# Side-chain replacements in a nanobody against a PepSY domain-containing protein

The target was a PepSY domain-containing protein from Stappiaceae.

Target sequence: MTHSKTCRSVQTGLLASSILIGTGAVAIAQIQTGDTVGTSVSQIAHKLETSGYDIREIEVKNNRIEVDVLLDGTKLEIKVDPRSGEVIRVEID

Starting nanobody, numbered sequentially along the chain: QVQLVESGGGLVQAGGSLRLSCAASGSLAGIDFVGWYRQAPGKQRELVAAILRGGNILYADSVKGRFTLSRDNAKNTVYLQMNSLKPEDTAVYYCNVFHGTNYWGQGTQVTVSS

Every structure and every effect on binding described here was a computational prediction, and none was measured.

## Trial 1: G54E and L58P

With G54E and L58P in the binder's CDR2, predicted engagement of the target waned. The backbone of G54 had hydrogen-bonded to target E49, and L58 had rested against target S9 and I58. The variant could not be placed reliably. Glutamate may have been repelled by E49, or proline may have distorted the backbone. The starting design remained the running best.

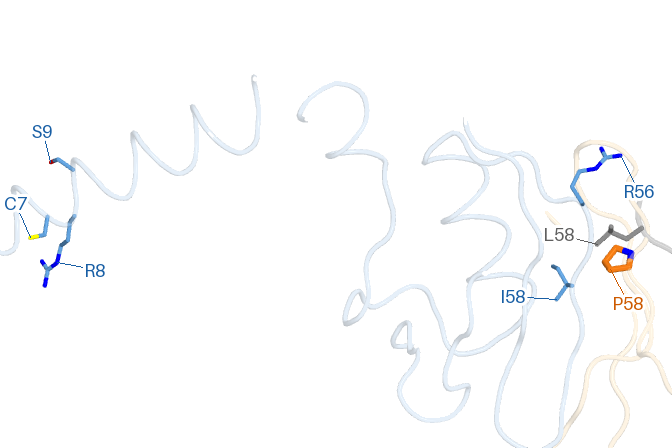
L58P near target S9, R56 and I58, with the old side chain gray, the new one orange and target residues blue. Only one of the repeated predictions is pictured each time, with dashes for its possible hydrogen bonds; only those that persist from model to model count as bonds in the text.

## Trial 2: R53L

Binding with R53L, also in CDR2, was predicted to improve. Arginine had touched target T50 and made a backbone hydrogen bond to target E49. Leucine kept that bond and gave up the T50 contact, so the contacts did not explain the gain. The variant became the running best.

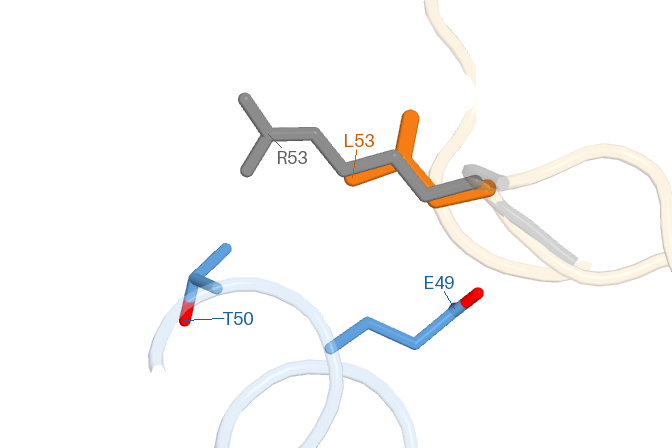
R53L beside target E49 and T50.

## Trial 3: F33L

Variant F33L behaved in the model as a severely compromised binder. In CDR1, F33 had lain against V41, S42 and A45 of the target's helix, and with leucine there was no dependable docking position. This replacement came alone, suggesting that the broad aromatic ring covered the patch in a way that a smaller, branched side chain could not. It was discarded.

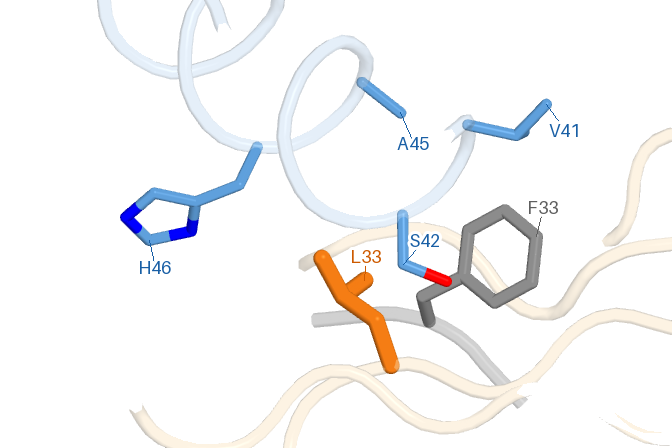
F33L with target V41, S42, A45 and H46.

## Trial 4: N56Y and L58R

N56Y with L58R was worth a look, because the pair greatly impaired predicted binding. In the running best, binder N56 hydrogen-bonded to the backbone of target I55, while L58 nestled against target I55 and I58. The variant's placement was uncertain. A bulky tyrosine at the strand's edge or a charge against the isoleucines could have been responsible, and neither was kept.

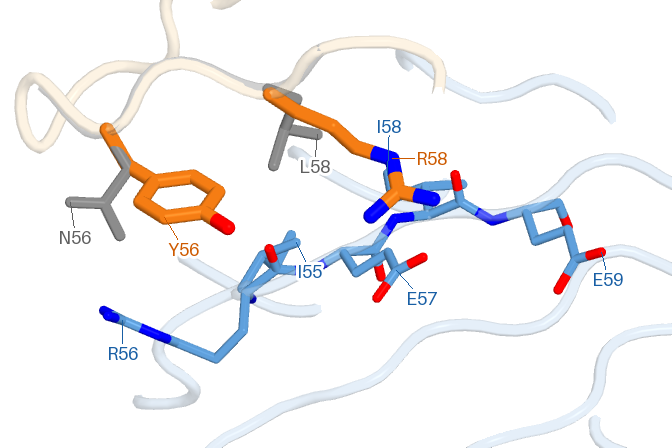
L58R and N56Y laid onto the earlier design's pose, along target I55 to E59.

## Trial 5: D32Y and L58N

After D32Y and L58N, the binder was expected to bind far more loosely. D32, in CDR1, had both touched and hydrogen-bonded to target H46, and L58 had met the target's isoleucines. No trustworthy complex emerged. Tyrosine may have crowded the histidine, while polar asparagine may have been a poor partner for a hydrophobic patch. Both were dropped.

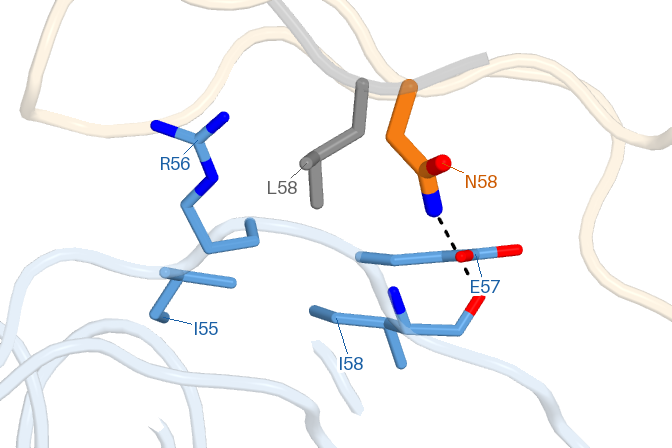
L58N near target I55, R56, E57 and I58.

## Trial 6: D32S and F98I

For the variant carrying D32S and F98I, the computed verdict was an impaired binder. F98, in CDR3, had spread across target S42, Q43 and H46, the same histidine that D32 engaged. The model could not settle on an arrangement for the variant. Short, branched isoleucine might have covered the helix poorly, but serine had also changed the surroundings of H46. The pair was set aside.

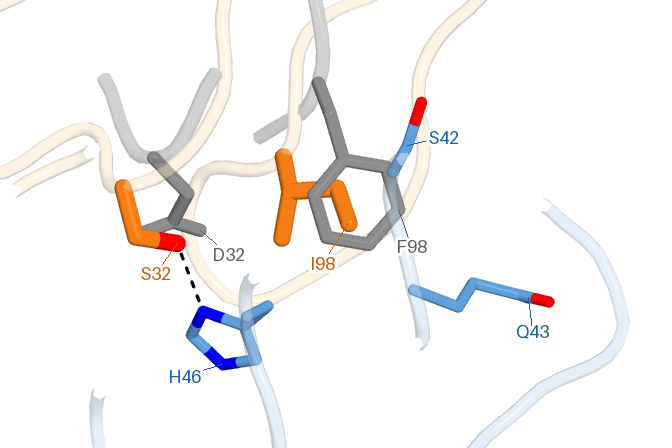
F98I and D32S around target S42, Q43 and H46.

## Trial 7: L53E and N56D

With L53E and N56D, modelled engagement of the target waned sharply. The original residues had hydrogen-bonded to target E49 and to the backbone of target I55, but the variant had no credible binding position. Both replacements brought negative charge toward a surface bearing E49 and D54, making repulsion a plausible cause. The running best stood.

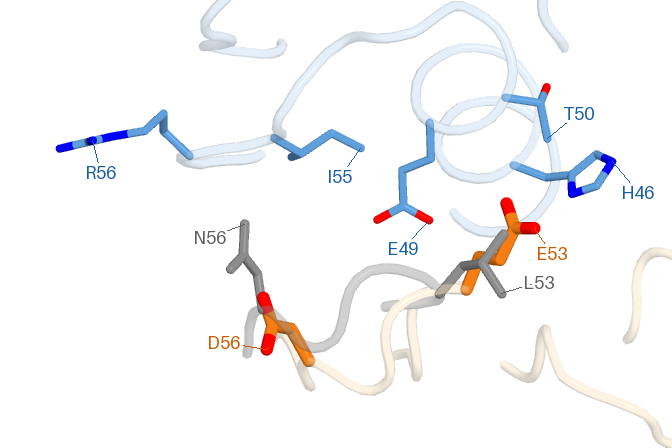
L53E and N56D near target E49, T50, I55 and R56.

## Trial 8: N56R and L58I

Binding with N56R and L58I was predicted to worsen. The binder shifted on the target, and its new R56 formed a salt bridge with target D54 in place of asparagine's bond to the I55 backbone. The binder's I58 still touched target I58 but no longer reached I55. In CDR3, N102 gained a hydrogen bond to target S40. The new polar contacts apparently did not make up for the altered fit, and the variant was dropped.

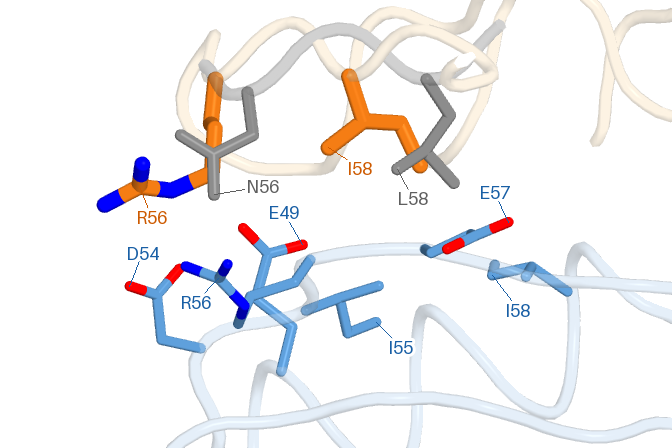
L58I and N56R with target D54, I55, R56 and I58.

## Trial 9: N56Y and L58N

Variant N56Y with L58N behaved computationally as a much weaker binder and was not kept. The change removed both the amide that bonded to the target's I55 backbone and the leucine that met target I55 and I58, and the docking became unreliable. Each replacement had already appeared in an unfavorable pair, but neither had been tested alone.

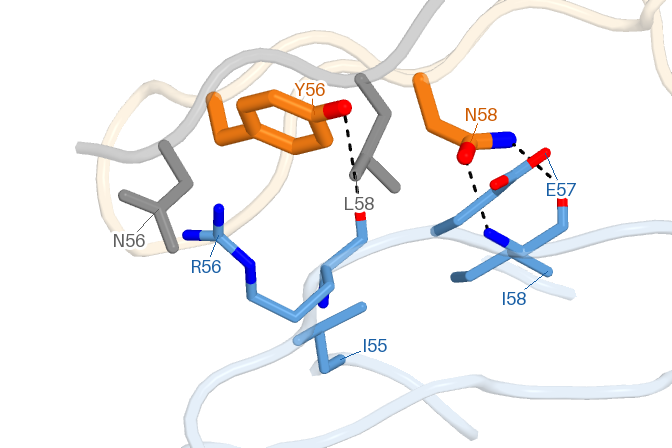
L58N and N56Y along target I55 to I58.

## Trial 10: D32S

D32S alone was informative, because it left predicted binding about where it was. Serine touched and hydrogen-bonded to target H46 as aspartate had, so a negative charge seemed unnecessary here. Elsewhere, binder N56 lost its bond to the target's I55 backbone, and framework residue D61 no longer sat near the like charge of target E57. The running best was unchanged, but the result pointed to F98I as the likelier cause of the decline in trial 6.

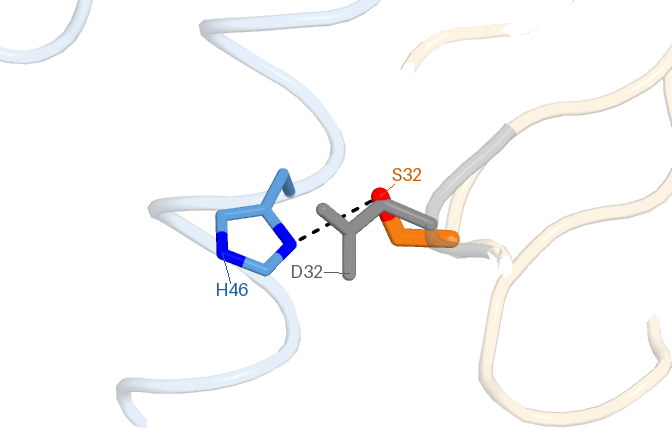
D32S beside target H46, with the old binder laid onto the new pose.

## Trial 11: L52I and F98L

After L52I and F98L, the binder was expected to hold the target far less tightly. L52, in CDR2, had lain between target E49 and I55, and F98 against target S42, Q43 and H46. The variant could not be positioned with confidence and was discarded. Both replacements were hydrophobic, so shape probably mattered at one or both sites.

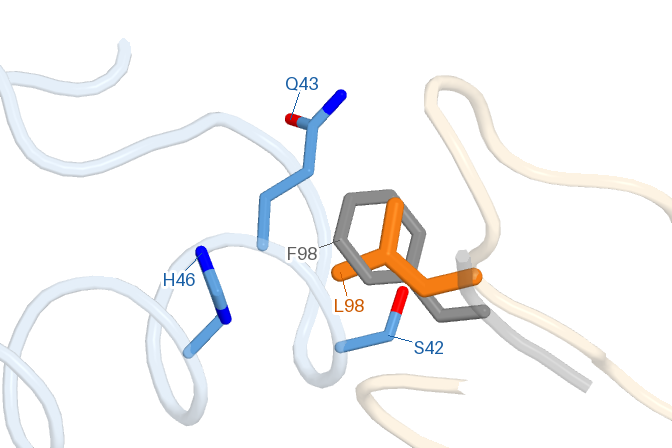
F98L with target S42, Q43 and H46.

## Trial 12: L53F and L58E

For L53F with L58E, the computed verdict was a heavily impaired binder. L53 had supplied a backbone bond to target E49, and L58 a nonpolar contact with target I55 and I58. The new complex was poorly defined. Glutamate beside those isoleucines and the acidic target E57 looked unfavorable, although the larger ring at 53 might have contributed. Neither went forward.

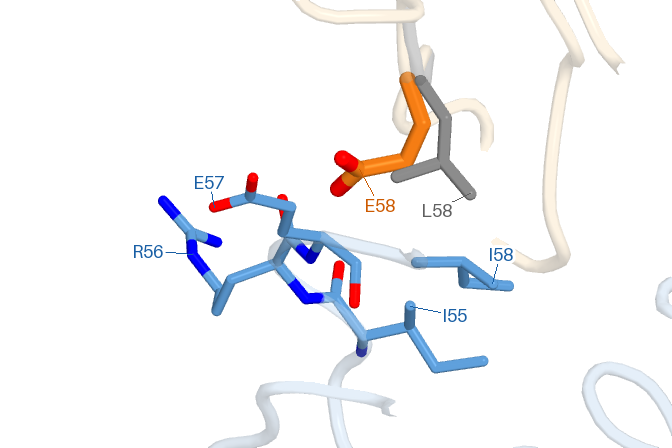
L58E laid onto the earlier design's pose, near target I55, E57 and I58.

## Trial 13: L52N and G54K

With L52N and G54K, predicted engagement fell steeply. L52 had touched target E49 and I55, and G54 had bonded to E49 through its backbone. Lysine might in principle have paired with E49, but no convincing arrangement appeared. Losing leucine's nonpolar surface, or fitting a long side chain where glycine had been, may have cost too much. The pair was rejected.

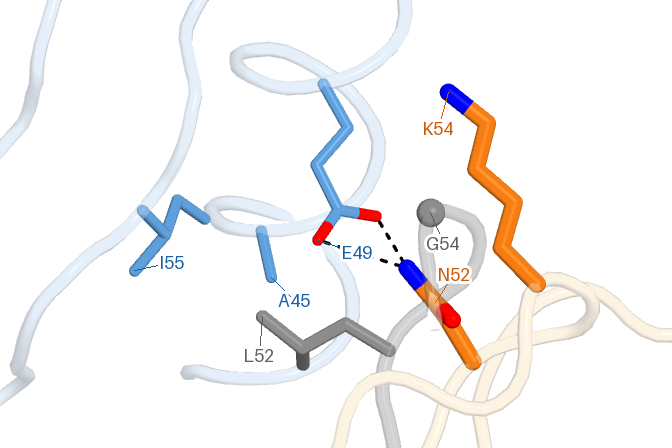
L52N and G54K near target A45, E49 and I55.

## Trial 14: D32S and L52F

Binding with D32S and L52F was modelled as much worse, and the running best stayed. The model gave no firm placement in which to follow the former contacts of D32 with target H46, or of L52 with target E49 and I55. Since D32S alone had been tolerated, suspicion fell on phenylalanine, which was probably too bulky for the space between the target's helix and strand.

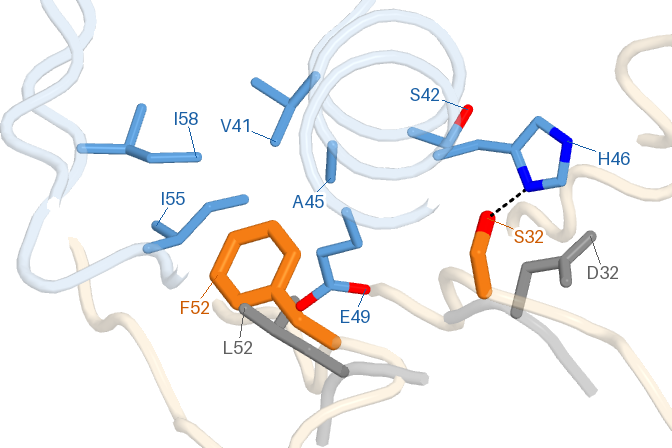
L52F and D32S with target A45, H46, E49 and I55.

## Trial 15: F33L and N102R

Variant F33L with N102R behaved as a greatly weakened binder in the prediction and was discarded. F33 had covered target V41, S42 and A45, and N102 had hydrogen-bonded to target S42. The variant's position was again uncertain. F33L alone had caused a similar decline, so the trial said little about arginine at 102.

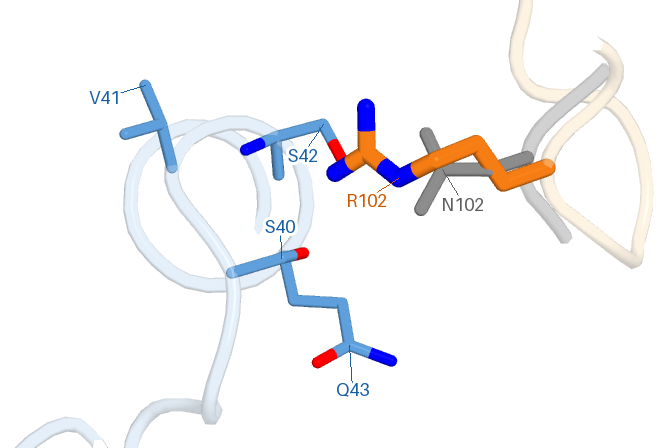
N102R laid onto the earlier design's pose, near target S40 to Q43.

## Trial 16: G54S and N102D

G54S with N102D deserved attention, because the pair greatly improved predicted binding. S54 kept the backbone bond to target E49 and also bonded to it through its hydroxyl. D102 reached target S40 as well as S42, at the start of the helix, where a carboxylate is often well suited. Binder N56 lost its bond to the target's I55 backbone. Either replacement or both could have driven the gain, and both entered the running best.

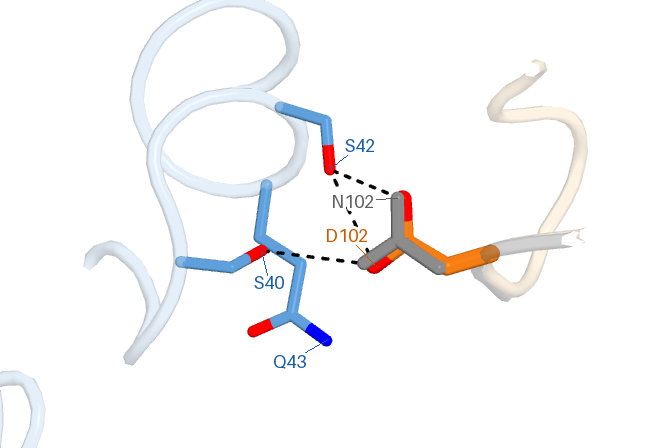
N102D with target S40, S42 and Q43, the old binder laid onto the new pose.

## Trial 17: D32S and N56R

After D32S and N56R, the binder was predicted to bind more tightly, and both were carried forward. S32 preserved the contacts with target H46. N56 had by now been touching target Q11 and hydrogen-bonding to target D54. Arginine kept the Q11 contact, formed a salt bridge with D54 and regained the bond to the I55 backbone, despite approaching the target's own positively charged R56.

D32S had earlier made little difference, so arginine was the likelier contributor. Unlike in trial 8, it came with L58 intact and with S54 and D102 in place.

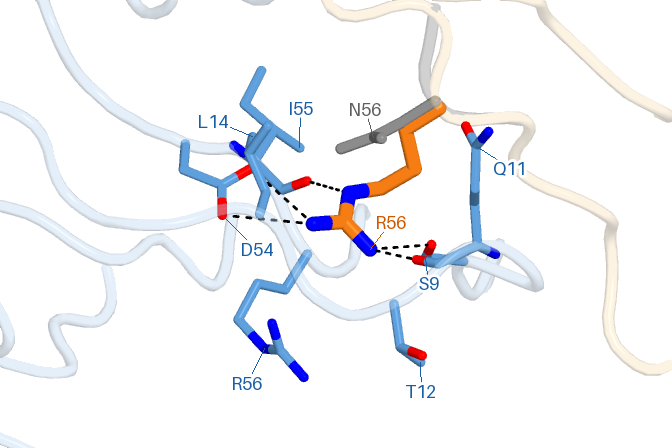
N56R with target Q11, D54, I55 and R56.

## Trial 18: F98M

For F98M, the computed verdict was a roughly equivalent binder. Methionine lay against target S42, Q43 and H46 just as phenylalanine had, so an aromatic ring appeared dispensable here. Its flexible, unbranched chain may have followed the helix better than the isoleucine or leucine tried earlier in pairs. The running best retained F98.

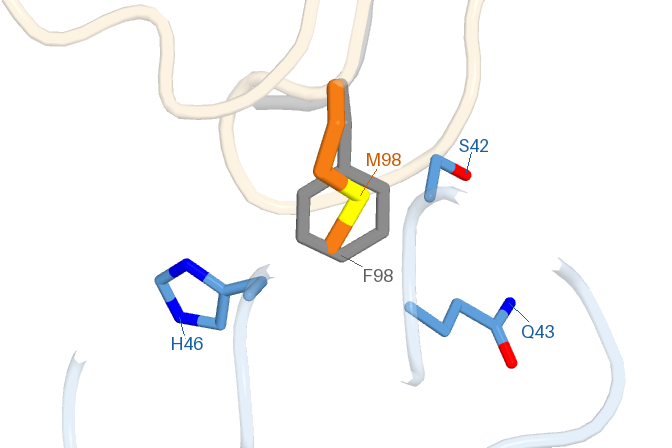
F98M against target S42, Q43 and H46.

## Trial 19: G30S and H99S

With G30S in CDR1 and H99S in CDR3, predicted engagement of the target intensified. Neither position made a lasting contact with the target before or after, although binder L58 gained a contact with target E57. The contacts offered no direct explanation, and an effect on loop shape was only a possibility. Both replacements joined the running best.

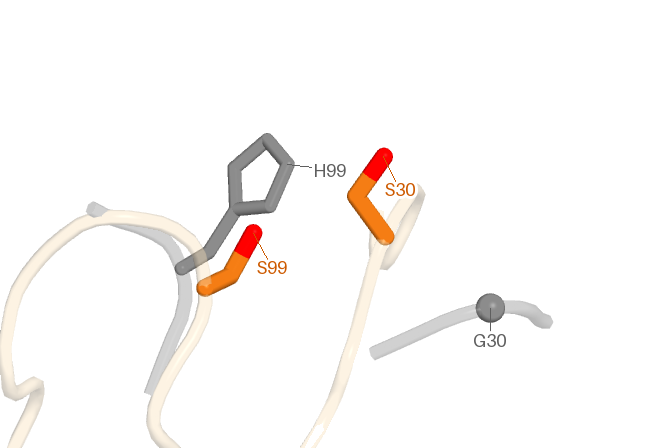
G30S and H99S, with no target residue close enough to be drawn.

## The overall best design

The best design carried G30S, D32S, R53L, G54S, N56R, H99S and N102D. Its interface was modelled with confidence, and its predicted binding was far better than that of the starting nanobody.

Final sequence: QVQLVESGGGLVQAGGSLRLSCAASGSLASISFVGWYRQAPGKQRELVAAILLSGRILYADSVKGRFTLSRDNAKNTVYLQMNSLKPEDTAVYYCNVFSGTDYWGQGTQVTVSS

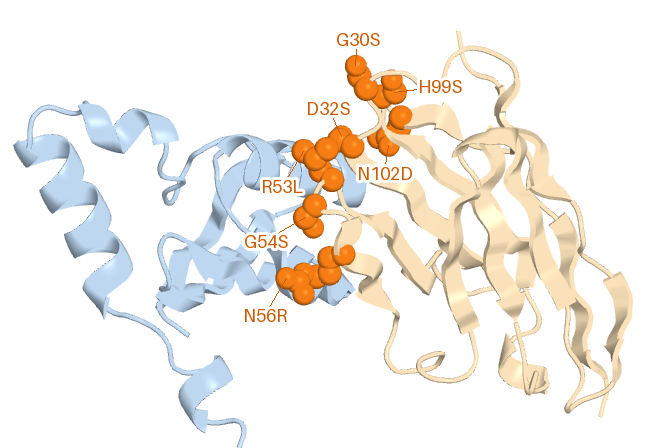
The whole final complex, with the target pale blue, the binder pale orange and side chains that differ from the start as orange spheres.

## What the predictions favored

Along the target's helix, the predictions favored phenylalanine at binder position 33 against V41, S42 and A45, and phenylalanine or methionine at 98 against S42, Q43 and H46. Serine or aspartate at 32 served to hydrogen-bond to target H46. Aspartate at 102 engaged target S40 and S42, although its benefit was never separated from that of G54S.

In CDR2, they favored leucine at 53 and a small serine at 54, with both backbones and the serine hydroxyl bonding to target E49. Leucines at 52 and 58 covered the target's strand at I55, E57 and I58, and arginine at 56 paired with target D54 in the final setting. Serines at 30 and 99 helped as a pair, without steady target contact.

The clearest replacement to avoid was F33L. Every variant that replaced L52 or L58 also had weaker predicted binding, as did those with acidic residues at 53, 54 or 56, lysine at 54, tyrosine at 32 or 56, or a branched aliphatic residue at 98. Those warnings all came from paired replacements and were less certain for any single position.